# Designing a minibinder for UPF0102 protein DB345_19705

The target is UPF0102 protein DB345_19705, from Verrucomicrobiota.

Target sequence: MVLARSIARVLSRWRSSISSEQPEHILLGRKGERLAARHLARNRHKVLYRNFRAPGGGEVDIVARDVPHGELVFIEVKTRSSEEHGRPLDAVDRKKRRLILRGAMAWLRMLDMPDITYRFDVVEVVMTDPVEIRHIENAFSLPDNYIY

Starting binder: MKVKDYWEVLVKIEDEEDEDEIAELIVEELVKEAEEKYGGKVVAGAQPVYGADDDDGDTFLIAVLVIDEDDEDDEEDYEEALIKAFVAFNL

Structure prediction before any mutation:
Amino acid sequence: MVLARSIARVLSRWRSSISSEQPEHILLGRKGERLAARHLARNRHKVLYRNFRAPGGGEVDIVARDVPHGELVFIEVKTRSSEEHGRPLDAVDRKKRRLILRGAMAWLRMLDMPDITYRFDVVEVVMTDPVEIRHIENAFSLPDNYIY
Amino acid sequence: MKVKDYWEVLVKIEDEEDEDEIAELIVEELVKEAEEKYGGKVVAGAQPVYGADDDDGDTFLIAVLVIDEDDEDDEEDYEEALIKAFVAFNL
């Protein structure tokens, strides 16, 4: 209680001094990730972790469990401005897929999740009013030569 | 790994524009206070928590792990333990 009040005081001072310093694209991406996680939670997924970063450089935006299907889901969030509304979504490029795959494998090893099925999804967040969210299941898969 | 102390707190952050940034600052302050009180290594983090009927994600679980200053394990091992705690909370 005393600690929470002290934290609120510090954060109020911080907010007034640095609230305009972050690049616009960083702020947009963070909001998109929040909206994607809320969408997943409202749509039968249990969000387990946001912004996982593996020591070897792998990364996953959202890790969730698809409750009805019993699958672990590694999600890449694609945030788009309202000016991009109506443009085709670019596929997740090969370099990004490898980064996500590395993160997913690190996650599975770290949490010792044998025998769990998993998939890779994309959640597109377009910052229109209202926001439009599209969940693309099984957006990509492991390469055939990826042994694990 | 020699854990000296561990605690959690649920914090509702009522600033929809900057809630992630505010959570990060709370984590930084808790680390500073823990380091001053205990000495040694402190690892902390925050993750939003989603309810079954109200999925706003404005409540954050903040966890603090205080490591015995004799412990020479890699920092990655401490971060792993913290992640496991967050996952366990959300299961």

All structures and changes in binding here are predicted, not measured.

## The binder's two helices

Trial 1 makes E79F and I83V, and the variant is predicted to bind better than the start. Binder Glu79 has no lasting contact, whereas Phe79 lies against the target's Phe52, Pro55 and Met110. The smaller Val83 gives up target Phe52 but keeps Tyr49, Trp107 and Met110. The pair probably covers this hydrophobic patch more fully, and the variant becomes the reference, the design to beat.

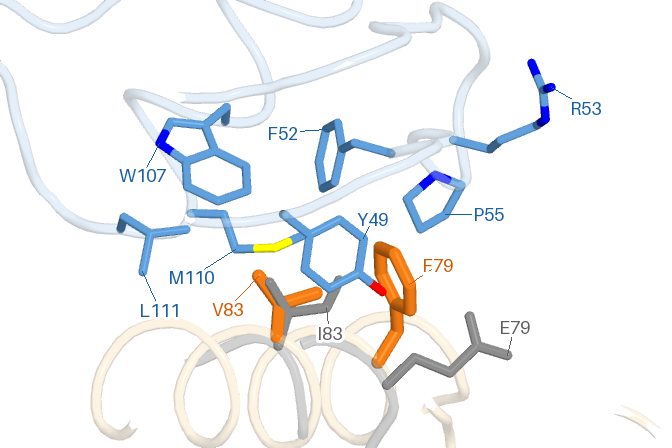
I83V and E79F near target Tyr49, Phe52, Pro55, Trp107 and Met110, with old side chains gray, new ones orange and target residues blue. Here and below, any dashes link polar atoms that lie close in one sampled model; only those that persist from model to model count as bonds in the text.

In trial 2, D15A, E33Y and E80F are expected to leave the complex about as strong. Binder Ala15 only grazes target Trp14, Tyr33 trades a hydrogen bond to target Ser6 for contact with Val2, and Phe80 meets target Met110 as glutamate did. Gains and losses may cancel, and the reference stays.

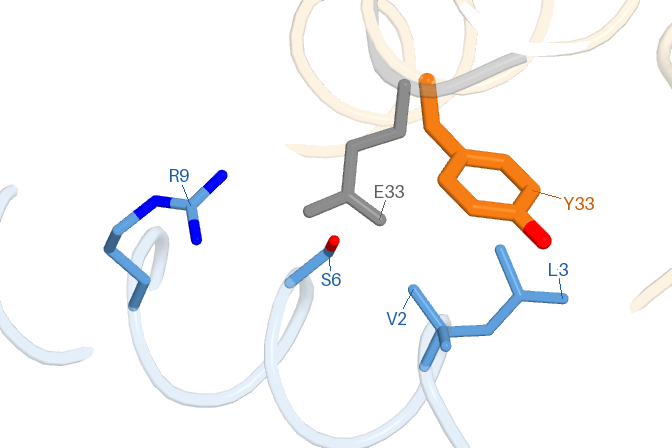
E33Y beside target Val2, Leu3, Ser6 and Arg9.

Trial 3's E29Q and V87M appear detrimental to predicted binding. Binder Glu29 forms salt bridges with the target's Arg9 and Arg13, which neutral Gln29 cannot do. Met87 touches the same target residues as valine, Trp107 and Leu111, so the lost charge is the likelier cause. Both edits are dropped.

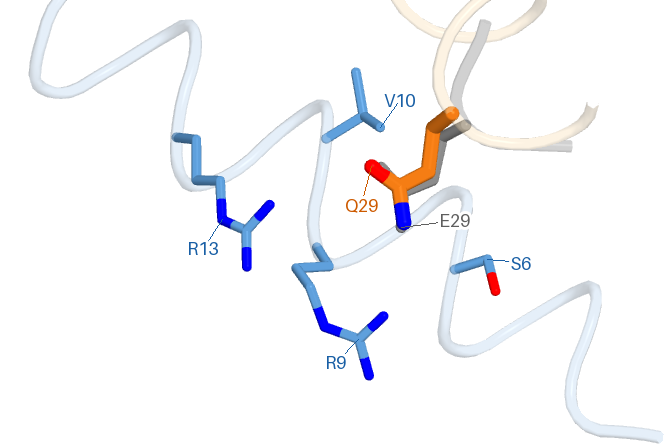
E29Q with target Ser6, Arg9, Val10 and Arg13.

## Strand 2 and the helix faces

Introduced in trial 4, D15V, Q47R and D54Q are a major setback for predicted binding, and no reliable pose emerges. In the reference, binder Gln47 rests against target Tyr49 and hydrogen-bonds to the backbone of target Arg50. Arginine there might disturb that bond while adding positive charge near an already basic surface, though the other edits could contribute.

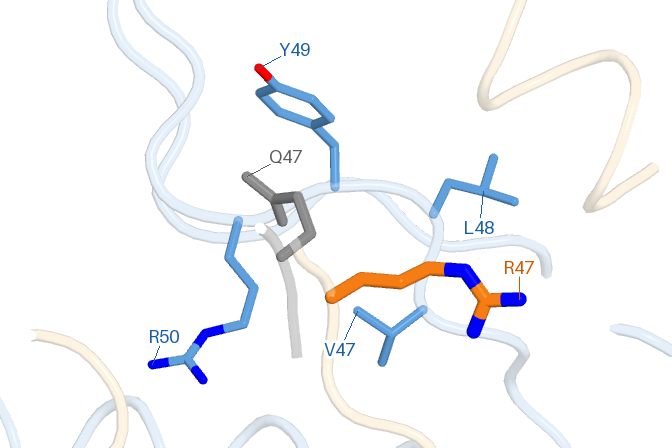
Q47R near target Val47, Leu48, Tyr49 and Arg50.

In trial 5, I22M and V83T yield a binder modelled to grip less firmly than the reference. Binder Met22 keeps target Trp14 and adds Leu11, but Thr83 loses target Trp107. Threonine is about valine's size, so its hydroxyl may simply suit these nonpolar surroundings poorly. Neither edit is kept.

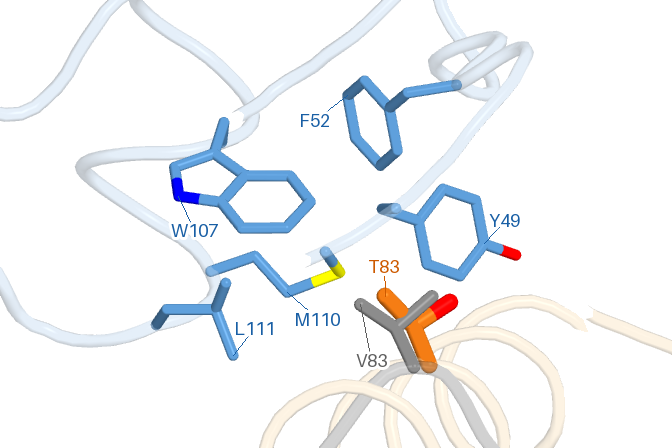
V83T among target Tyr49, Phe52, Trp107, Met110 and Leu111.

Trial 6's Q47V, E75D and V83I sharply decrease predicted affinity, leaving the binder's placement uncertain. Binder Ile83 was accommodated in the starting design, and Glu75 has no persistent contact to lose. Suspicion therefore falls on Val47, whose side chain cannot hydrogen-bond to the target backbone.

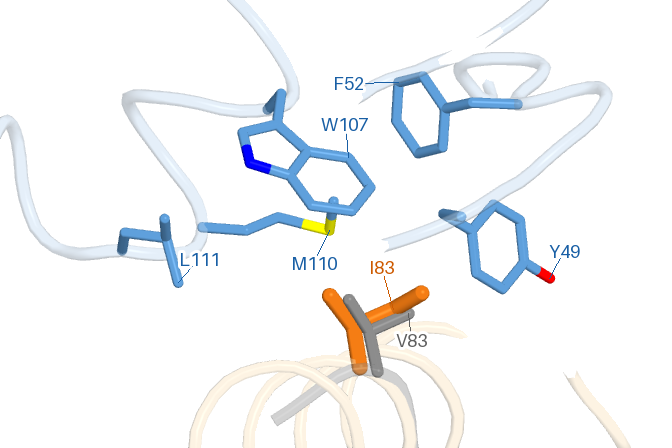
V83I with target Tyr49, Phe52, Trp107, Met110 and Leu111.

The trial 7 variant, with E29Q, E33Y and K84F, is predicted to bind far worse. Binder Gln29 again lacks the salt bridges to target Arg9 and Arg13, Tyr33 exchanges the bond to target Ser6 for contact with Leu3, and Phe84 leans on target Leu111. The pose shifts, perhaps because helix 1 is less well anchored, and the reference stands.

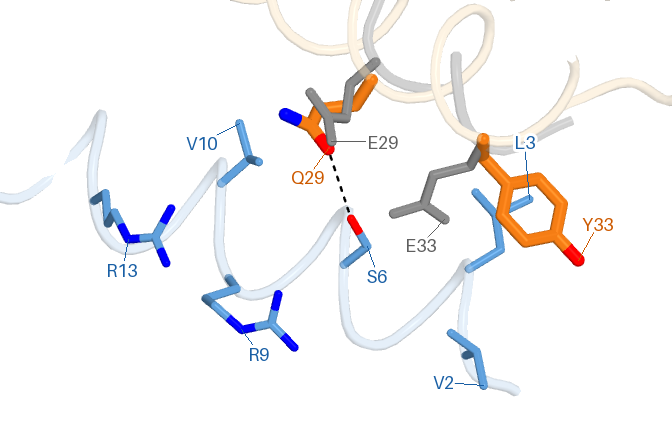
E29Q and E33Y facing target Val2, Leu3, Ser6, Arg9, Val10 and Arg13.

## The loops and neighboring strands

In trial 8, D5K, D18K and G51Y are expected to strengthen the complex. Binder position 5 stays off the interface, Lys18 touches target Trp14 as aspartate did, and Tyr51 just brushes target Ala41. These contacts explain little, so the benefit may be indirect: binder Glu16 gains a salt bridge to target Arg34 and binder Tyr50 a hydrogen bond to target Arg50, although other contacts go. This variant is the new reference.

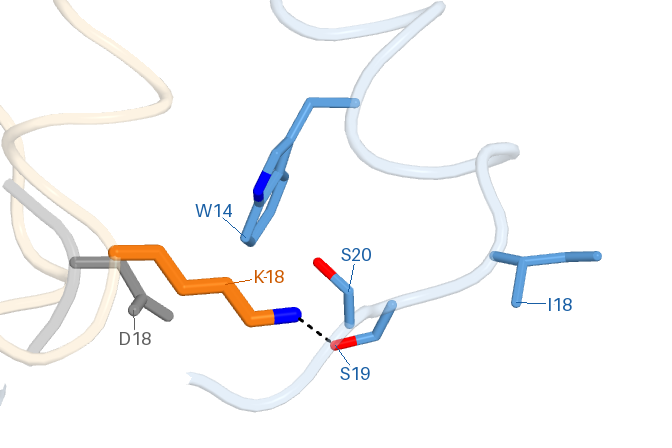
D18K near target Trp14, Ile18, Ser19 and Ser20.

Trial 9's E8Q, P48D and F86L appear highly detrimental to predicted binding, with no dependable pose. Binder Glu8 is off the interface, but Pro48 sits against target Arg50 and Phe86 against target Tyr49. Losing proline's rigidity or phenylalanine's aromatic face could each matter, and the trial cannot separate them.

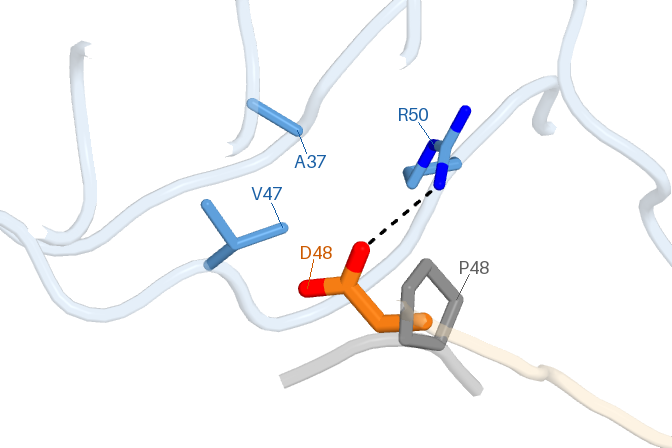
P48D beside target Ala37, Val47 and Arg50.

Introduced in trial 10, D56S and L91F are a large predicted setback. Binder Ser56 loses aspartate's faint contact with target Arg38. Phe91 reaches the target's Leu48 and Arg65, and its backbone hydrogen-bonds to the latter. These contacts belong to a different pose, however, so they are not simple additions to the existing interface. Both edits are discarded.

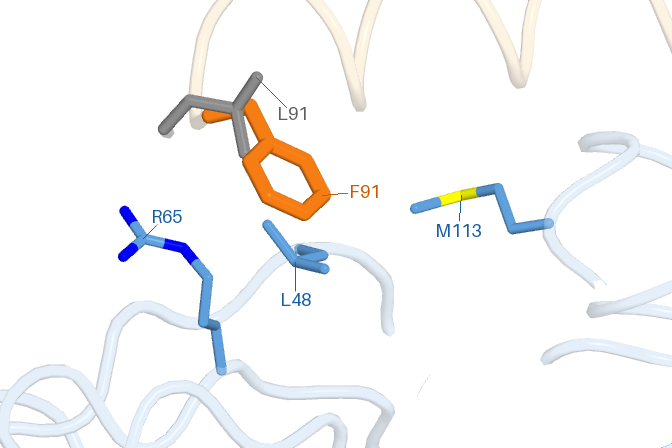
L91F with target Leu48, Arg65 and Met113.

In trial 11, E17Q, D55N and E76I yield a binder computed to grip far less firmly. Binder position 17 remains marginal, and Ile76 touches target Pro55 as glutamate did. Asn55, however, loses a salt bridge to target Arg42 and a backbone hydrogen bond to target Arg38. Removing three acids from a partner for this arginine-rich surface plausibly hurts, and the reference is unchanged.

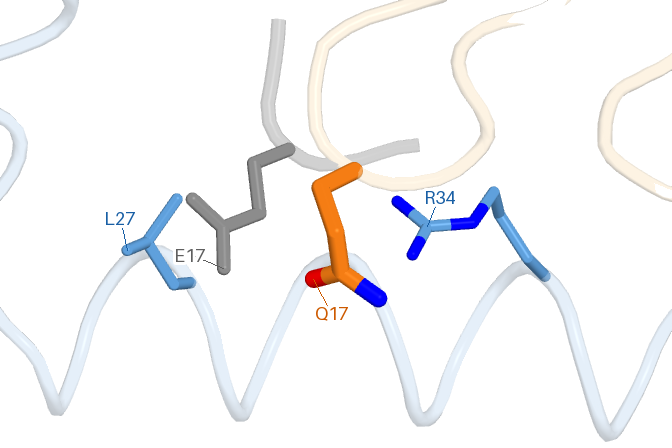
E17Q near target Leu27 and Arg34.

## Along the target's Lys46 to Arg50 strand

Trial 12's Y6T, D74T and N90H increase predicted affinity. Binder positions 6 and 74 have no stable target contact before or after. His90 keeps asparagine's contacts with target Lys46 and Leu48 and adds a hydrogen bond to the backbone of target Val47. That bond may secure the end of helix 2, although binder Asp58 also gains a salt bridge to target Arg38. All three edits enter the reference.

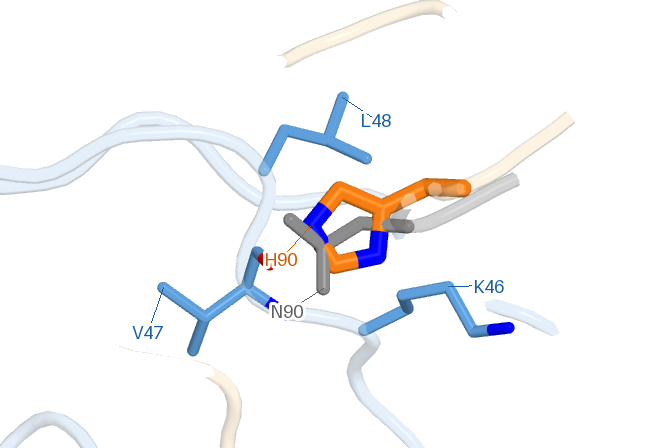
N90H against target Lys46, Val47 and Leu48.

The trial 13 variant, with D15E, Q47F and Y50F, is predicted to bind far worse and cannot be placed reliably. Binder Asp15 is peripheral, but the reference's Tyr50 nestles among the target's Ala37, Arg38, Val47 and Arg50. Phenylalanine at binder positions 47 and 50 removes the groups that hydrogen-bond to target Arg50, a likely reason for the drop.

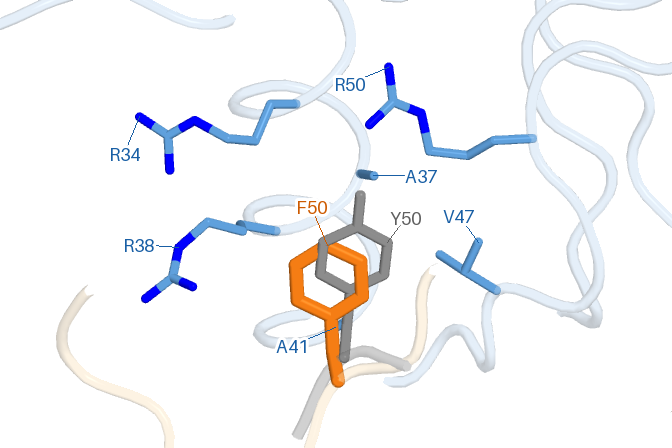
Y50F, with the variant laid onto the earlier design's pose, near target Ala37, Arg38, Val47 and Arg50.

## The patch around target Trp107 and Met110

In trial 14, D15E, I26V and F79D are expected to weaken the complex. Binder Glu15 loses a faint contact with target Trp14, and the shorter Val26 no longer reaches target Ile7 and Val10. Asp79 abandons the target's Phe52, Pro55 and Met110 and pairs with Arg13 in a shifted pose. The salt bridge apparently cannot repay the lost hydrophobic contact, so the reference stays.

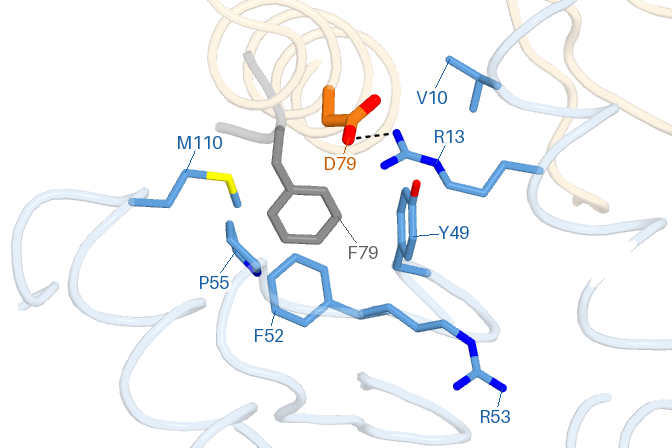
F79D with target Arg13, Phe52, Pro55 and Met110.

Trial 15's E76W, E80A and V83F appear detrimental to predicted binding. Binder Trp76 adds target Ala54 and Met110, and Phe83 adds target Phe52 and Leu111, while Ala80 nearly lets go of Met110. The broader contact does not explain the outcome. The large rings may crowd the patch, or the longer side chain at binder position 80 may be missed. None is carried forward.

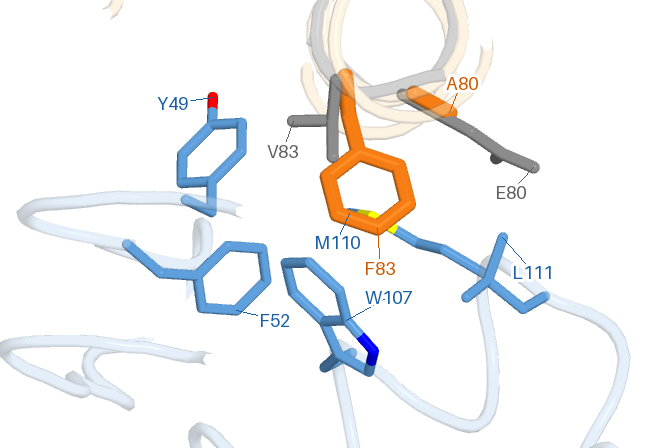
V83F and E80A against target Tyr49, Phe52, Trp107, Met110 and Leu111.

Introduced in trial 16, E29P, K84L and V87N are a setback for modelled binding, and are dropped. Binder Pro29 loses the salt bridges to target Arg9 and Arg13 and may distort helix 1. Leu84 switches from target Leu111 to Met110, and polar Asn87 only skims target Trp107 and Leu111. The pose shifts, consistent with both helices loosening.

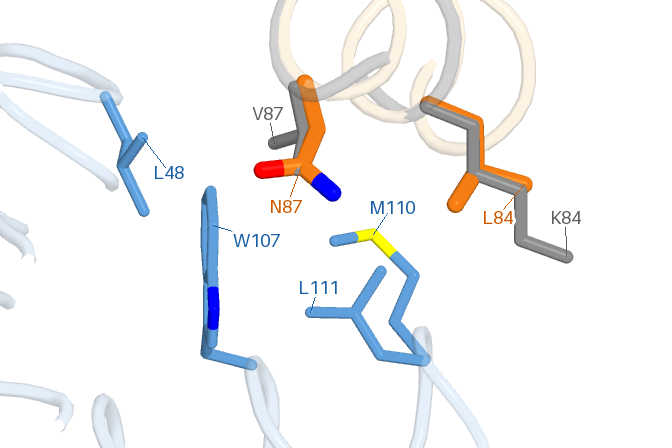
V87N and K84L, with the old binder laid onto the new pose, near target Leu48, Trp107, Met110 and Leu111.

## The end of helix 2

In trial 17, E19Q, Q47W and H90V yield a binder predicted to grip far less firmly than the reference. Binder position 19 remains marginal. Trp47 hydrogen-bonds to target Tyr49 instead of the Arg50 backbone, and Val90 replaces histidine's bond to target Val47 with one from its own backbone to Lys46. The pose shifts, suggesting that the original bonds help align the binder.

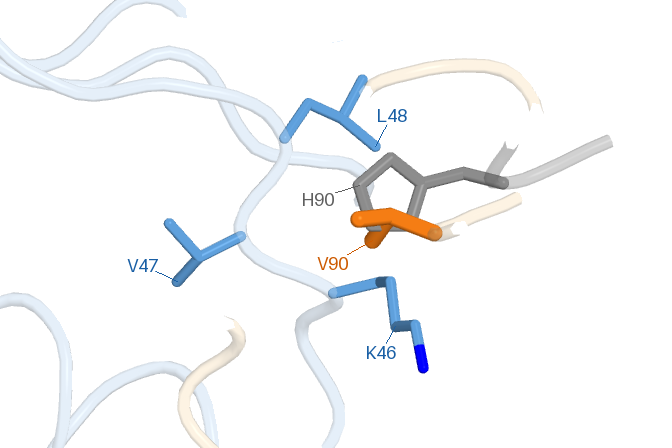
H90V beside target Lys46, Val47 and Leu48.

Trial 18's L25I, Y50F and H90N decrease predicted affinity. Binder Ile25 adds target Trp14, and Asn90 bonds to the backbone of target Leu48 instead of Val47. Phe50 loses all of tyrosine's lasting contacts, which suggests that the hydroxyl holds the ring in place. The reference is retained.

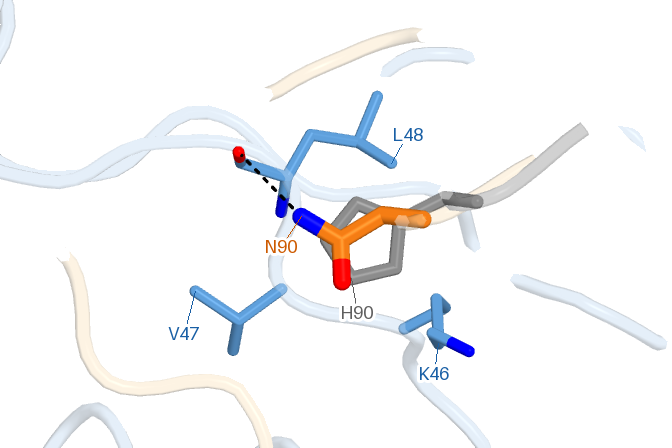
H90N beside target Lys46, Val47 and Leu48.

## What this target wants from a binder

The best design comes from trial 12 and is predicted to bind far better than the start, with a confidently modelled interface. It carries D5K, Y6T, D18K, G51Y, D74T, E79F, I83V and N90H.

Final binder: MKVKKTWEVLVKIEDEEKEDEIAELIVEELVKEAEEKYGGKVVAGAQPVYYADDDDGDTFLIAVLVIDEDDEDTEEDYFEALVKAFVAFHL

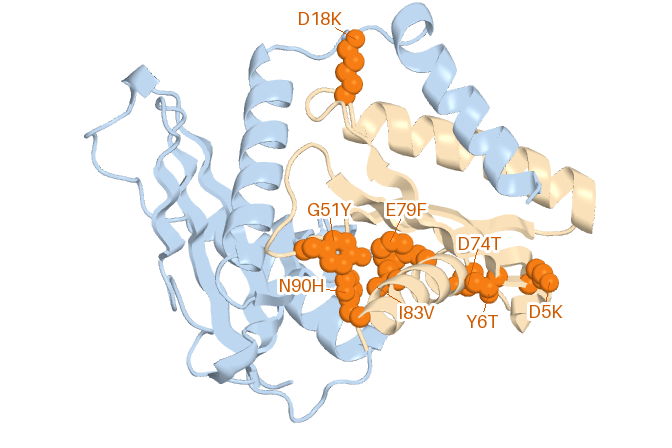
The whole final complex, with the target pale blue, the binder pale orange and side chains that differ from the start as orange spheres.

Edits always came in groups, so these preferences are inferences. On helix 2, the predictions favor binder Phe79 over the target's Phe52, Pro55 and Met110, compact nonpolar Val83 and Val87 against target Trp107, and aromatic Phe86 against target Tyr49.

Along the target's strand, they favor precise hydrogen bonding from binder Gln47, Tyr50 and His90, with binder Pro48 retained. Every variant replacing Gln47 is predicted to bind far worse.

On helix 1, they favor hydrophobic binder Ile26 against target Ile7 and Val10, and acidic binder Glu29 facing target Arg9 and Arg13. Acids also suit binder positions 16 and 58, opposite target Arg34 and Arg38, and probably position 55.

The predictions argue against neutralizing those acids, removing binder Tyr50's hydroxyl, putting polar side chains at binder positions 79, 83 or 87, and adding bulk merely to touch more of the target.